The target is a CENP-V/GFA domain-containing protein from Gammaproteobacteria.

Target sequence: MLKGQCLCGEVAYQYDGELTEVAICHCSQCRRAQGTPFVTNAPVNMDQLTFLSGEHLLKDYFATENKRRVFCSNCGSPIFSQRMDKLDTVRLRLGTFTTPISHTPDYHIYHSDRVEWFDCVAGIPTYAEGNPE

Starting binder sequence: GTPEAVEAILRAIDRSPDLTEFKRALKEQGVRSLGSFSIMRIVYRLAERGLYPDASDLEEILEHMSPEDRATFLYALSRIRAR

Modelled complex:
């Protein structure tokens, strides 16, 4: 059972199923929508997703007519996106999981739009917790 | 709560070859606000069953929805028919 929530915890959900795939998206719309240099998301069957609380706090943003980006109106956390011509599926944002994020990404999309350093971070300093400085 | 109400509505859609059970379920559960996620599930299920409301059906259905749910329901219907 996969579970997740927004930052403030008011929106909480569970997914009755397993992830079939995980995408890394580099497109500029995803980057702006989430404030990150890339995003991870997974398509899930809408009928297997249940909001345990806070569904009334979910708000839609339509950057285009065909796609809604859904977030918590209290704290701003992006939860999922949905194509309006594919209503059976939502794309869940893996960063909202409260259960372990154990499914490895399967592919990149819009890889040509990636930040230039995406492939070059393996050798930088690593701290187990906050930067000691 | 709301998850049980939405499941009851979805079962009502599944039980009938027309909108009769769906409209009854909306009335019986006393819907004030379901939210956009649940409205999308309902619209998708109606489309899967080939159950497209006419103008009189819409009047009856929308009566049991919050203003926000009405807007979501109508928008979602317009998008599934564009396909």
């Amino acid at each position: 059972m996969l579970k997740g929530q927004c930052l403030c915890g008011e929106v909480a959900y569970q997914y009755d199923g397993e992830l079939t795939e995980v995408a890394i998206c580099h497109c500029s719309q995803c980057r702006r929508a989430q404030g990150t240099p890339f995003v991870t998301n997974a398509p899930v069957n809408m009928d297997q997703l249940t909001f345990l609380s806070g569904e009334h706090l979910l708000k839609d943003y339509f950057a285009t007519e065909n796609k809604r980006r859904v977030f918590c109106s209290n704290c701003g956390s992006p939860i999922f996106s949905q194509r309006m011509d594919k209503l059976d599926t939502v794309r869940l944002r893996l960063g909202t999981f409260t259960t372990p994020i154990s499914h490895t990404p399967d592919y990149h999309i819009y890889h040509s739009d990636r930040v230039e350093w995406f492939d070059c971070v393996a050798g930088i300093p690593t701290y187990a917790e906050g930067n000691p400085e | 709560g709301t998850p049980e109400a939405v499941e009851a509505i979805l079962r009502a859609i599944d039980r009938s070859p027309d909108l009769t059970e769906f409209k009854r379920a909306l009335k019986e559960q006393g819907v004030r606000s379901l939210g956009s996620f649940s409205i999308m599930r309902i619209v998708y299920r109606l489309a899967e069953r080939g159950l497209y409301p006419d103008a009189s059906d819409l009047e009856e259905i929308l009566e049991h929805m919050s203003p926000e749910d009405r807007a979501t329901f109508l928008y979602a219907l317009s998008r599934i028919r564009a396909r």

All structures here were computed rather than measured, so every effect on binding should be read as a prediction.

## Step 1: M40Q, E48L and I80V

Together, the binder substitutions M40Q, E48L and I80V increased predicted affinity. In helix 3, M40 had rested against target M46, R68 and M84, whereas the polar Q40 hydrogen-bonded to R68. E48 had lacked a stable partner, but L48 reached target L87, pairing leucine with leucine. In helix 5, V80 preserved the contact that I80 had made with L87.

The binder also shifted. Its S36 exchanged hydrogen bonds to target D60 and R68 for one to the backbone of target E55, its F37 backbone gained a bond to E55, and its S38 lost one. Binder R41 settled against target D47. No single substitution could be credited, and all three were carried forward.

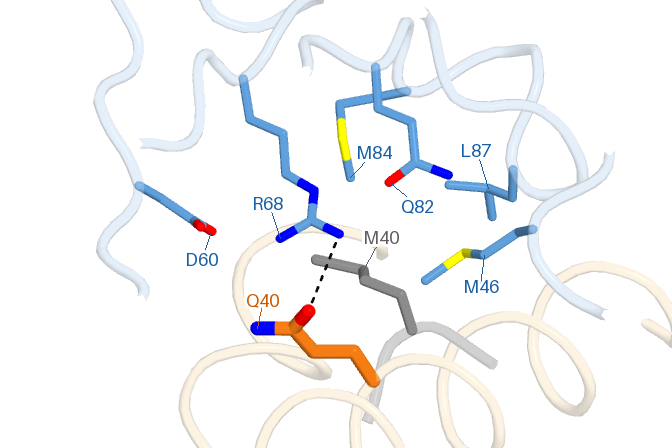
M40Q near target M46, R68 and M84, with the old side chain in gray, the new one in orange and target residues in blue. Dashes in these pictures mark polar contacts in a single prediction; the text goes by what most predictions agree on, which may be fewer bonds.

## Step 2: Y44L

Y44L ranked far lower than the best design so far. From helix 3, the tyrosine had contacted target M46, R68, Q82, M84 and L87 and hydrogen-bonded to R68. The leucine variant could not be placed reliably on the target. This partly polar, partly hydrophobic surface probably suited a broad ring with a hydroxyl, and leucine offered neither.

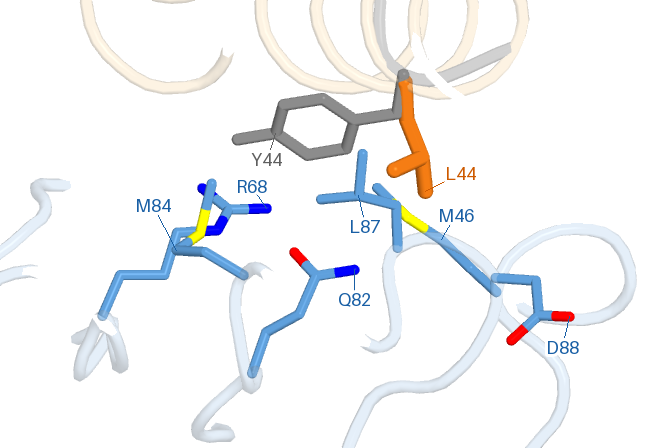
Y44L overlaid on the earlier pose, among target M46, R68, Q82, M84 and L87.

## Step 3: R79P

R79P was predicted to diminish binding sharply. R79, in helix 5, had lain against target F62 and formed a salt bridge with target E65; with proline, no dependable binding arrangement emerged. Proline removed the charge and, lacking a backbone amide hydrogen, may also have distorted the helix.

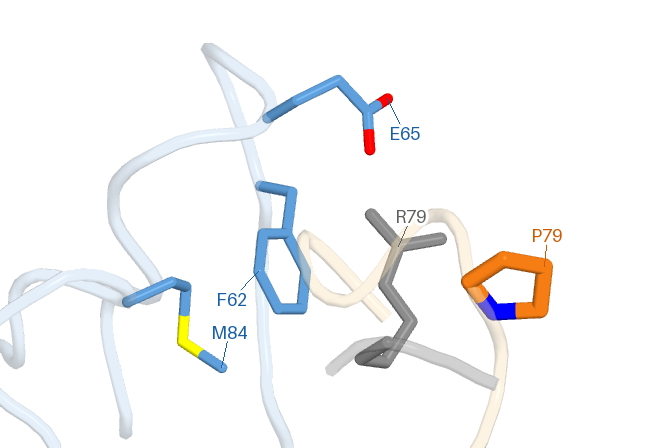
R79P superimposed on the earlier pose, beside target F62, E65 and M84.

## Step 4: R41D, L48W and R83T

The combination of R41D, L48W and R83T was computed to be highly unfavorable. Binder R41 had touched target M46 and formed a salt bridge with D47, L48 had contacted target L87, and the terminal R83 had leaned on target M84 and bonded to its backbone. The variant's placement was uncertain. Repulsion between the new aspartate and D47 was a plausible cause, although this step could not separate the substitutions.

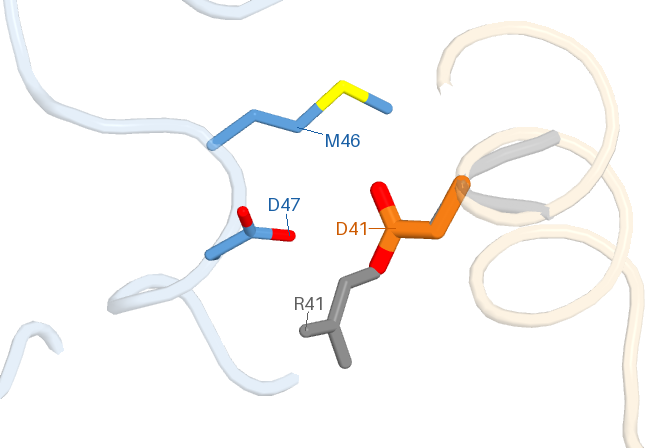
R41D laid onto the earlier pose, with target M46 and D47.

## Step 5: F37W

Predicted affinity increased with F37W. The phenylalanine in helix 3 had nestled among target M46, L49, F51, E55 and F80, a largely hydrophobic pocket. Tryptophan retained these contacts and the backbone hydrogen bond to E55, and added a hydrogen bond to the backbone of L49. Its ring NH, a donor that phenylalanine lacks, likely explained the gain. This variant became the best design so far.

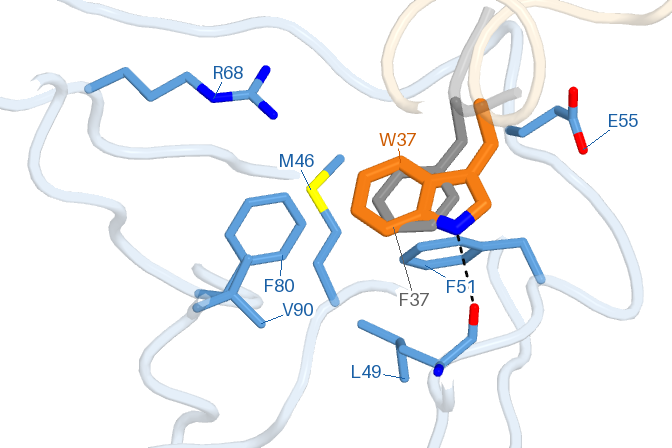
F37W surrounded by target M46, L49, F51, E55 and F80.

## Step 6: W37F, R41K and L48K

A variant carrying W37F, R41K and L48K ranked much lower. F37 remained in the pocket but lost the bond to the target L49 backbone. K41 bonded to that backbone instead, while lacking arginine's salt bridge with target D47. K48 traded packing against target L87 and D88 for a salt bridge with D88.

Elsewhere, binder S38 and Q40 gained hydrogen bonds to target E55 and D60, respectively, and V80 lost touch with target L87. The new polar contacts apparently did not compensate for what was lost.

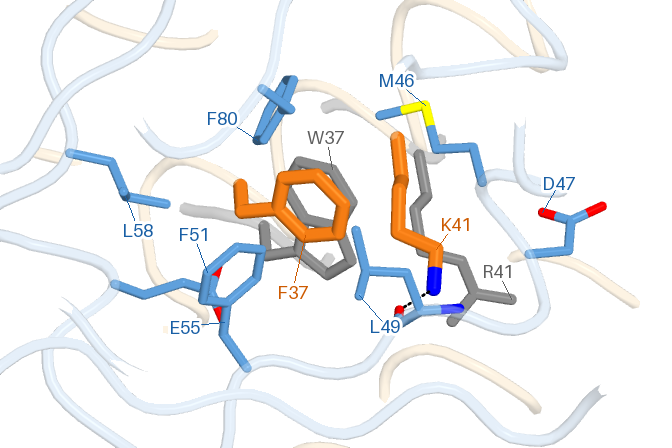
W37F and R41K with target M46, D47, L49, F51 and F80.

## Step 7: W37Q

W37Q was expected to reduce affinity greatly. Whereas tryptophan had occupied the pocket lined by target M46, L49, F51 and F80, glutamine left the binder without a well-defined position. Glutamine can also donate a hydrogen bond, so the result suggested that a donor was insufficient without the large hydrophobic ring.

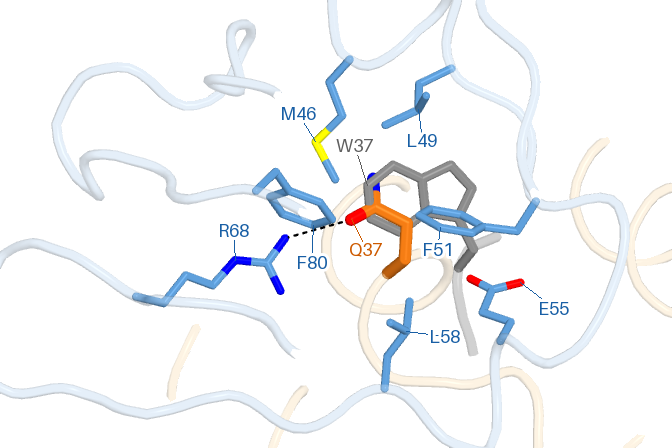
W37Q among target M46, L49, F51, E55 and F80.

## Step 8: A8R

A8R left predicted affinity essentially unchanged. Neither alanine nor arginine at this helix 1 position made a lasting contact with the target, which probably explained why so different a side chain was tolerated. The substitution was not retained.

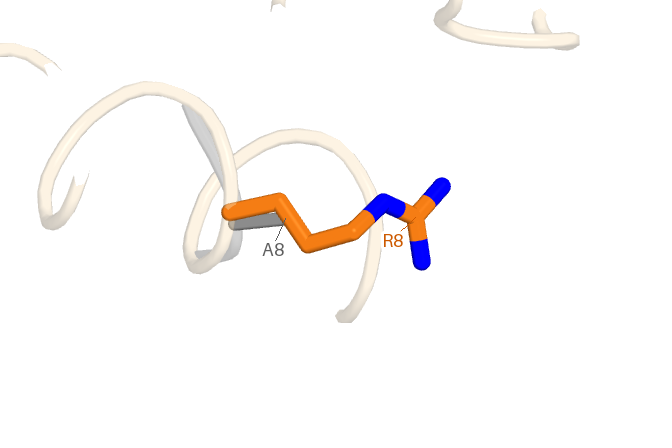
A8R, with no target residue near enough to be drawn.

## Step 9: Y75A

With Y75A, predicted affinity decreased. The tyrosine in helix 5 had only grazed target D60 and F62, and alanine made no persistent contact. Such light contacts did not fully explain the decrease; the ring may also have supported the binder's own structure.

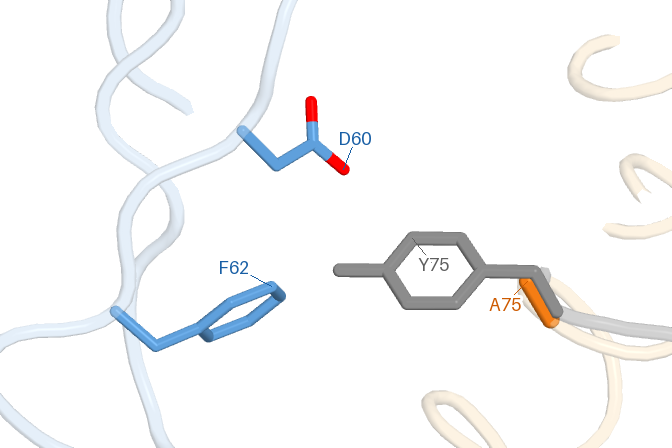
Y75A beside target D60 and F62.

## Step 10: L34E, R45K and R79H

Introducing L34E, R45K and R79H was computed to be unfavorable. In a binder loop, L34 had made no stable target contact, and E34 merely brushed target E55. In helix 3, the salt bridge from R45 to target D47 gave way to a glancing contact from K45. H79 lay against target F62, as arginine had. The lost salt bridge may have contributed, but so might the charge changes at the other positions.

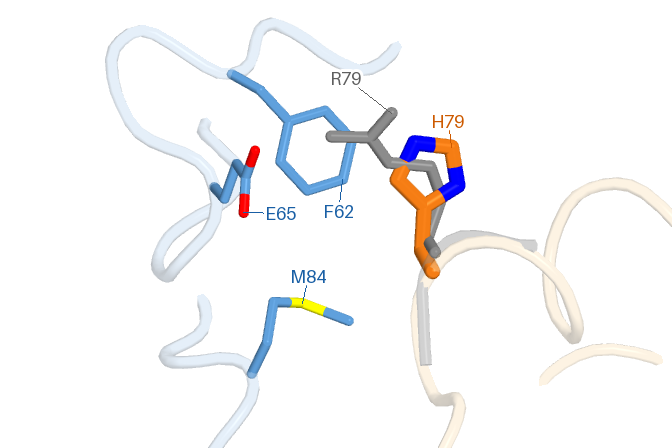
R79H near target F62, E65 and M84.

## Step 11: W37F, S38Y and R83Q

W37F, S38Y and R83Q were together predicted to diminish binding severely. Previously, W37 had bonded to the target L49 backbone, S38 had skimmed target E55, and R83 had engaged target M84. The modeled complex was too uncertain to assign new contacts. Reversing the favorable change of step 5 probably contributed, and a bulky tyrosine next door may have added crowding.

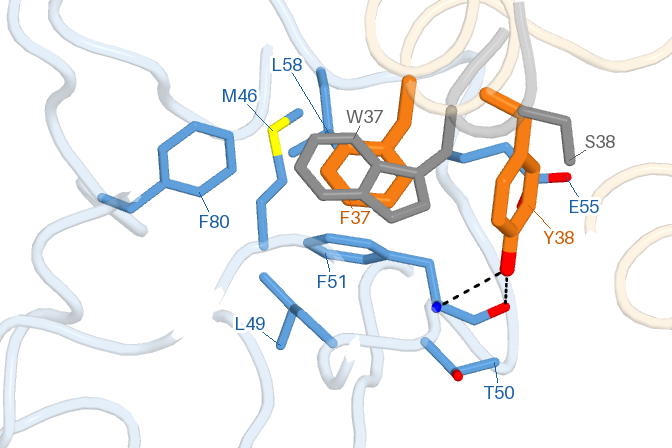
W37F and S38Y with target L49, T50, F51, E55 and F80.

## Step 12: R79M

R79M ranked lower than the best design so far. Methionine preserved the packing against target F62, and binder R83 gained a hydrogen bond to the backbone of target E65, so the contacts did not account for the decline. Arginine's charge may have been useful near the acidic E65, even though their earlier salt bridge was no longer a steady feature.

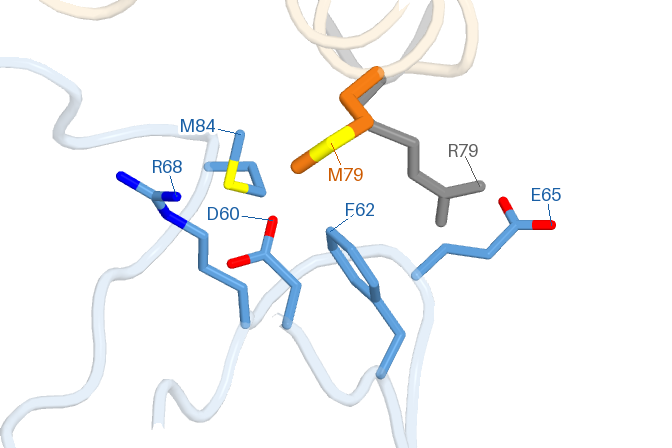
R79M near target D60, F62, E65 and M84.

## Step 13: R83Q

On its own, R83Q was computed to be roughly neutral and was not carried forward. Like arginine, the terminal glutamine rested on target M84, but its hydrogen bond went to the backbone of target E65 instead of that of M84. This tolerance suggested that the large loss in step 11 arose mainly from W37F, S38Y or both.

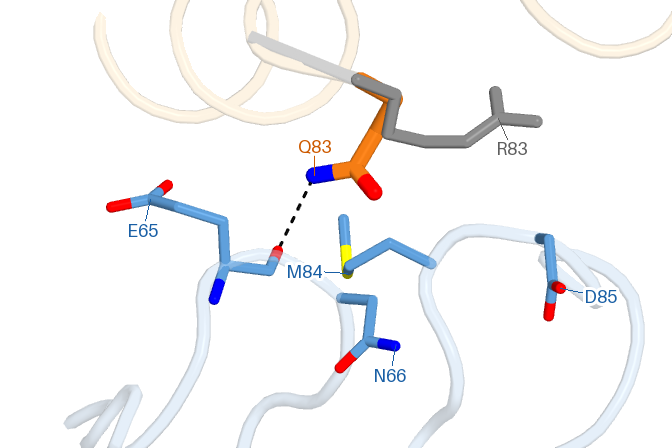
R83Q alongside target E65, N66, M84 and D85.

## Step 14: R41Y

Predicted affinity decreased steeply with R41Y. Arginine had stretched from helix 3 along target M46 and D47, pairing its charge with D47, while the tyrosine variant found no reliable fit. A rigid, neutral ring presumably could not replace that combination of flexible packing and charge attraction.

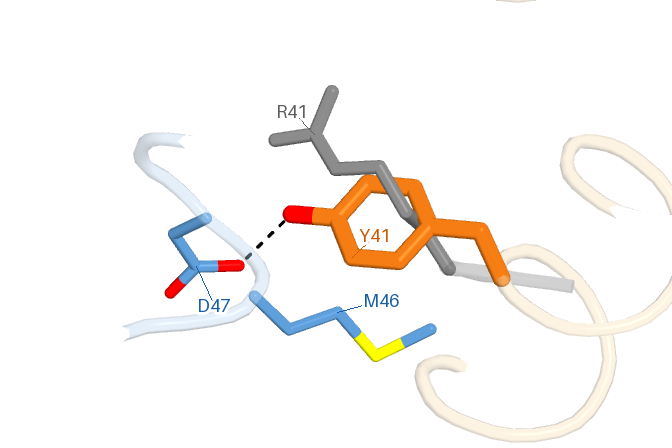
R41Y next to target M46 and D47.

## Step 15: L48W

L48W alone was expected to reduce affinity substantially. Leucine had sat against target L87 and D88, yet the larger tryptophan maintained no contact with the target. Together with the behavior of glutamate and lysine here, this suggested that L87 was best met by a hydrophobic side chain of moderate size. The substitution could therefore also have contributed to the loss in step 4.

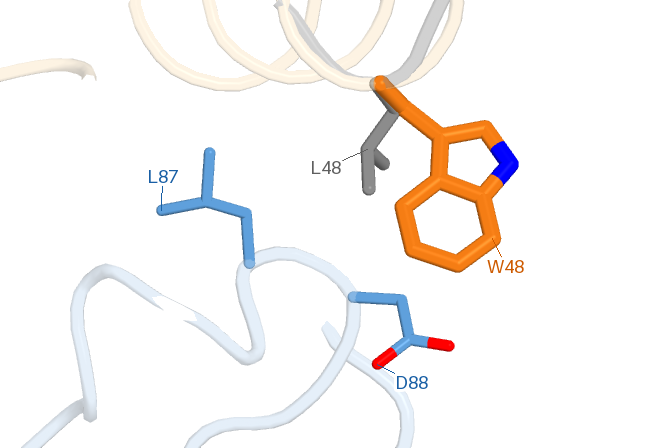
L48W with target L87 and D88.

## Step 16: W37F, S38Y and R41K

Combining W37F, S38Y and R41K gave a design that ranked far lower. The original helix 3 residues had supplied the hydrogen bond to the target L49 backbone, a light touch on target E55 and the salt bridge with target D47. No trustworthy arrangement was obtained for the variant. Each substitution had appeared in another strongly unfavorable combination, but their individual shares remained unresolved.

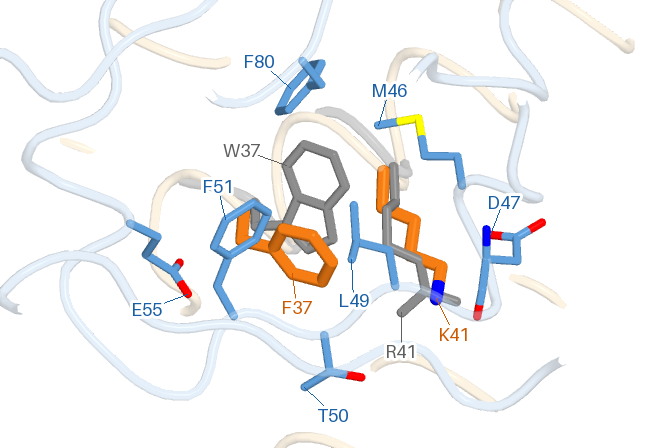
W37F and R41K overlaid on the earlier pose, near target M46, D47, L49, F51 and E55.

## Step 17: R45V

R45V was computed to be strongly unfavorable. Arginine had formed a salt bridge with target D47, whereas the short, uncharged valine had no lasting target contact. As with lysine in step 10, losing this bridge accompanied a lower ranking. Valine's poor helix-forming tendency may have added to the cost.

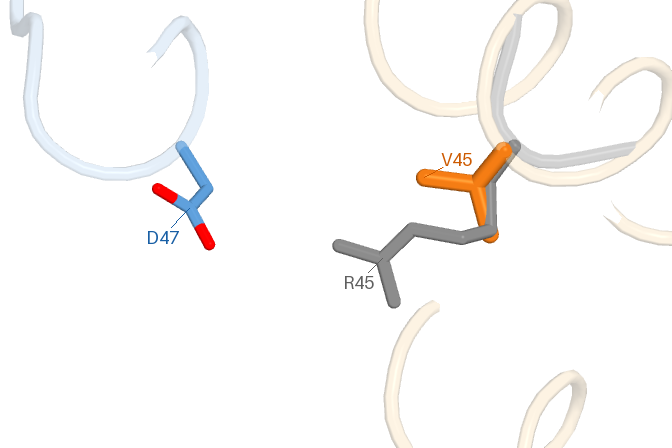
R45V beside target D47.

## The resulting design

The best design overall came from step 5. It carried F37W, M40Q, E48L and I80V and ranked far higher than the starting binder, with a confidently modeled interface.

Final binder sequence: GTPEAVEAILRAIDRSPDLTEFKRALKEQGVRSLGSWSIQRIVYRLALRGLYPDASDLEEILEHMSPEDRATFLYALSRVRAR

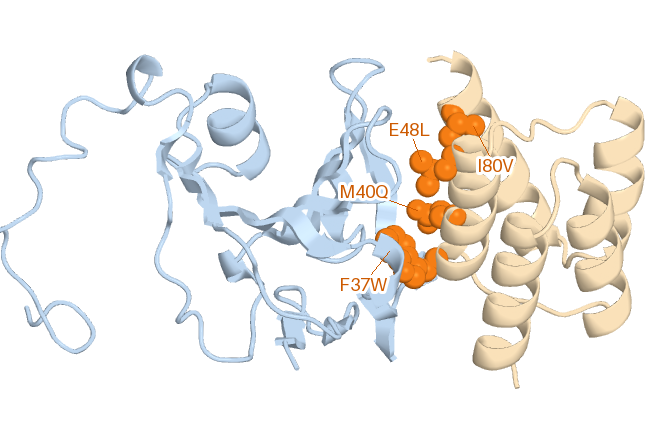
The final complex, with the target in pale blue, the binder in pale orange and side chains that differ from the start as orange spheres.

## What the predictions favored

Binder helix 3 carried most of the interface. The predictions favored tryptophan at position 37, filling the pocket of target M46, L49, F51 and F80 while bonding to the L49 backbone, and tyrosine at 44, spanning target M46, M84 and L87 while bonding to R68. Arginines were preferred at 41 and 45, both paired with target D47, and leucine at 48 against target L87. Binder S36 and Q40 hydrogen-bonded to target E55 and R68, respectively, and V80 touched L87, although none of these three was tested alone. In helix 5, the predictions favored keeping Y75 and R79 near target F62, while binder positions 8 and 83 each tolerated the substitution tried singly.

The predictions argued against removing the aromatic rings at binder positions 37, 44 and 75, replacing the arginines facing target D47, enlarging position 48 to tryptophan, or placing proline at 79. Added bulk was favorable where it preserved packing and gained a hydrogen bond, and new polar contacts did not rescue a design that gave up established ones.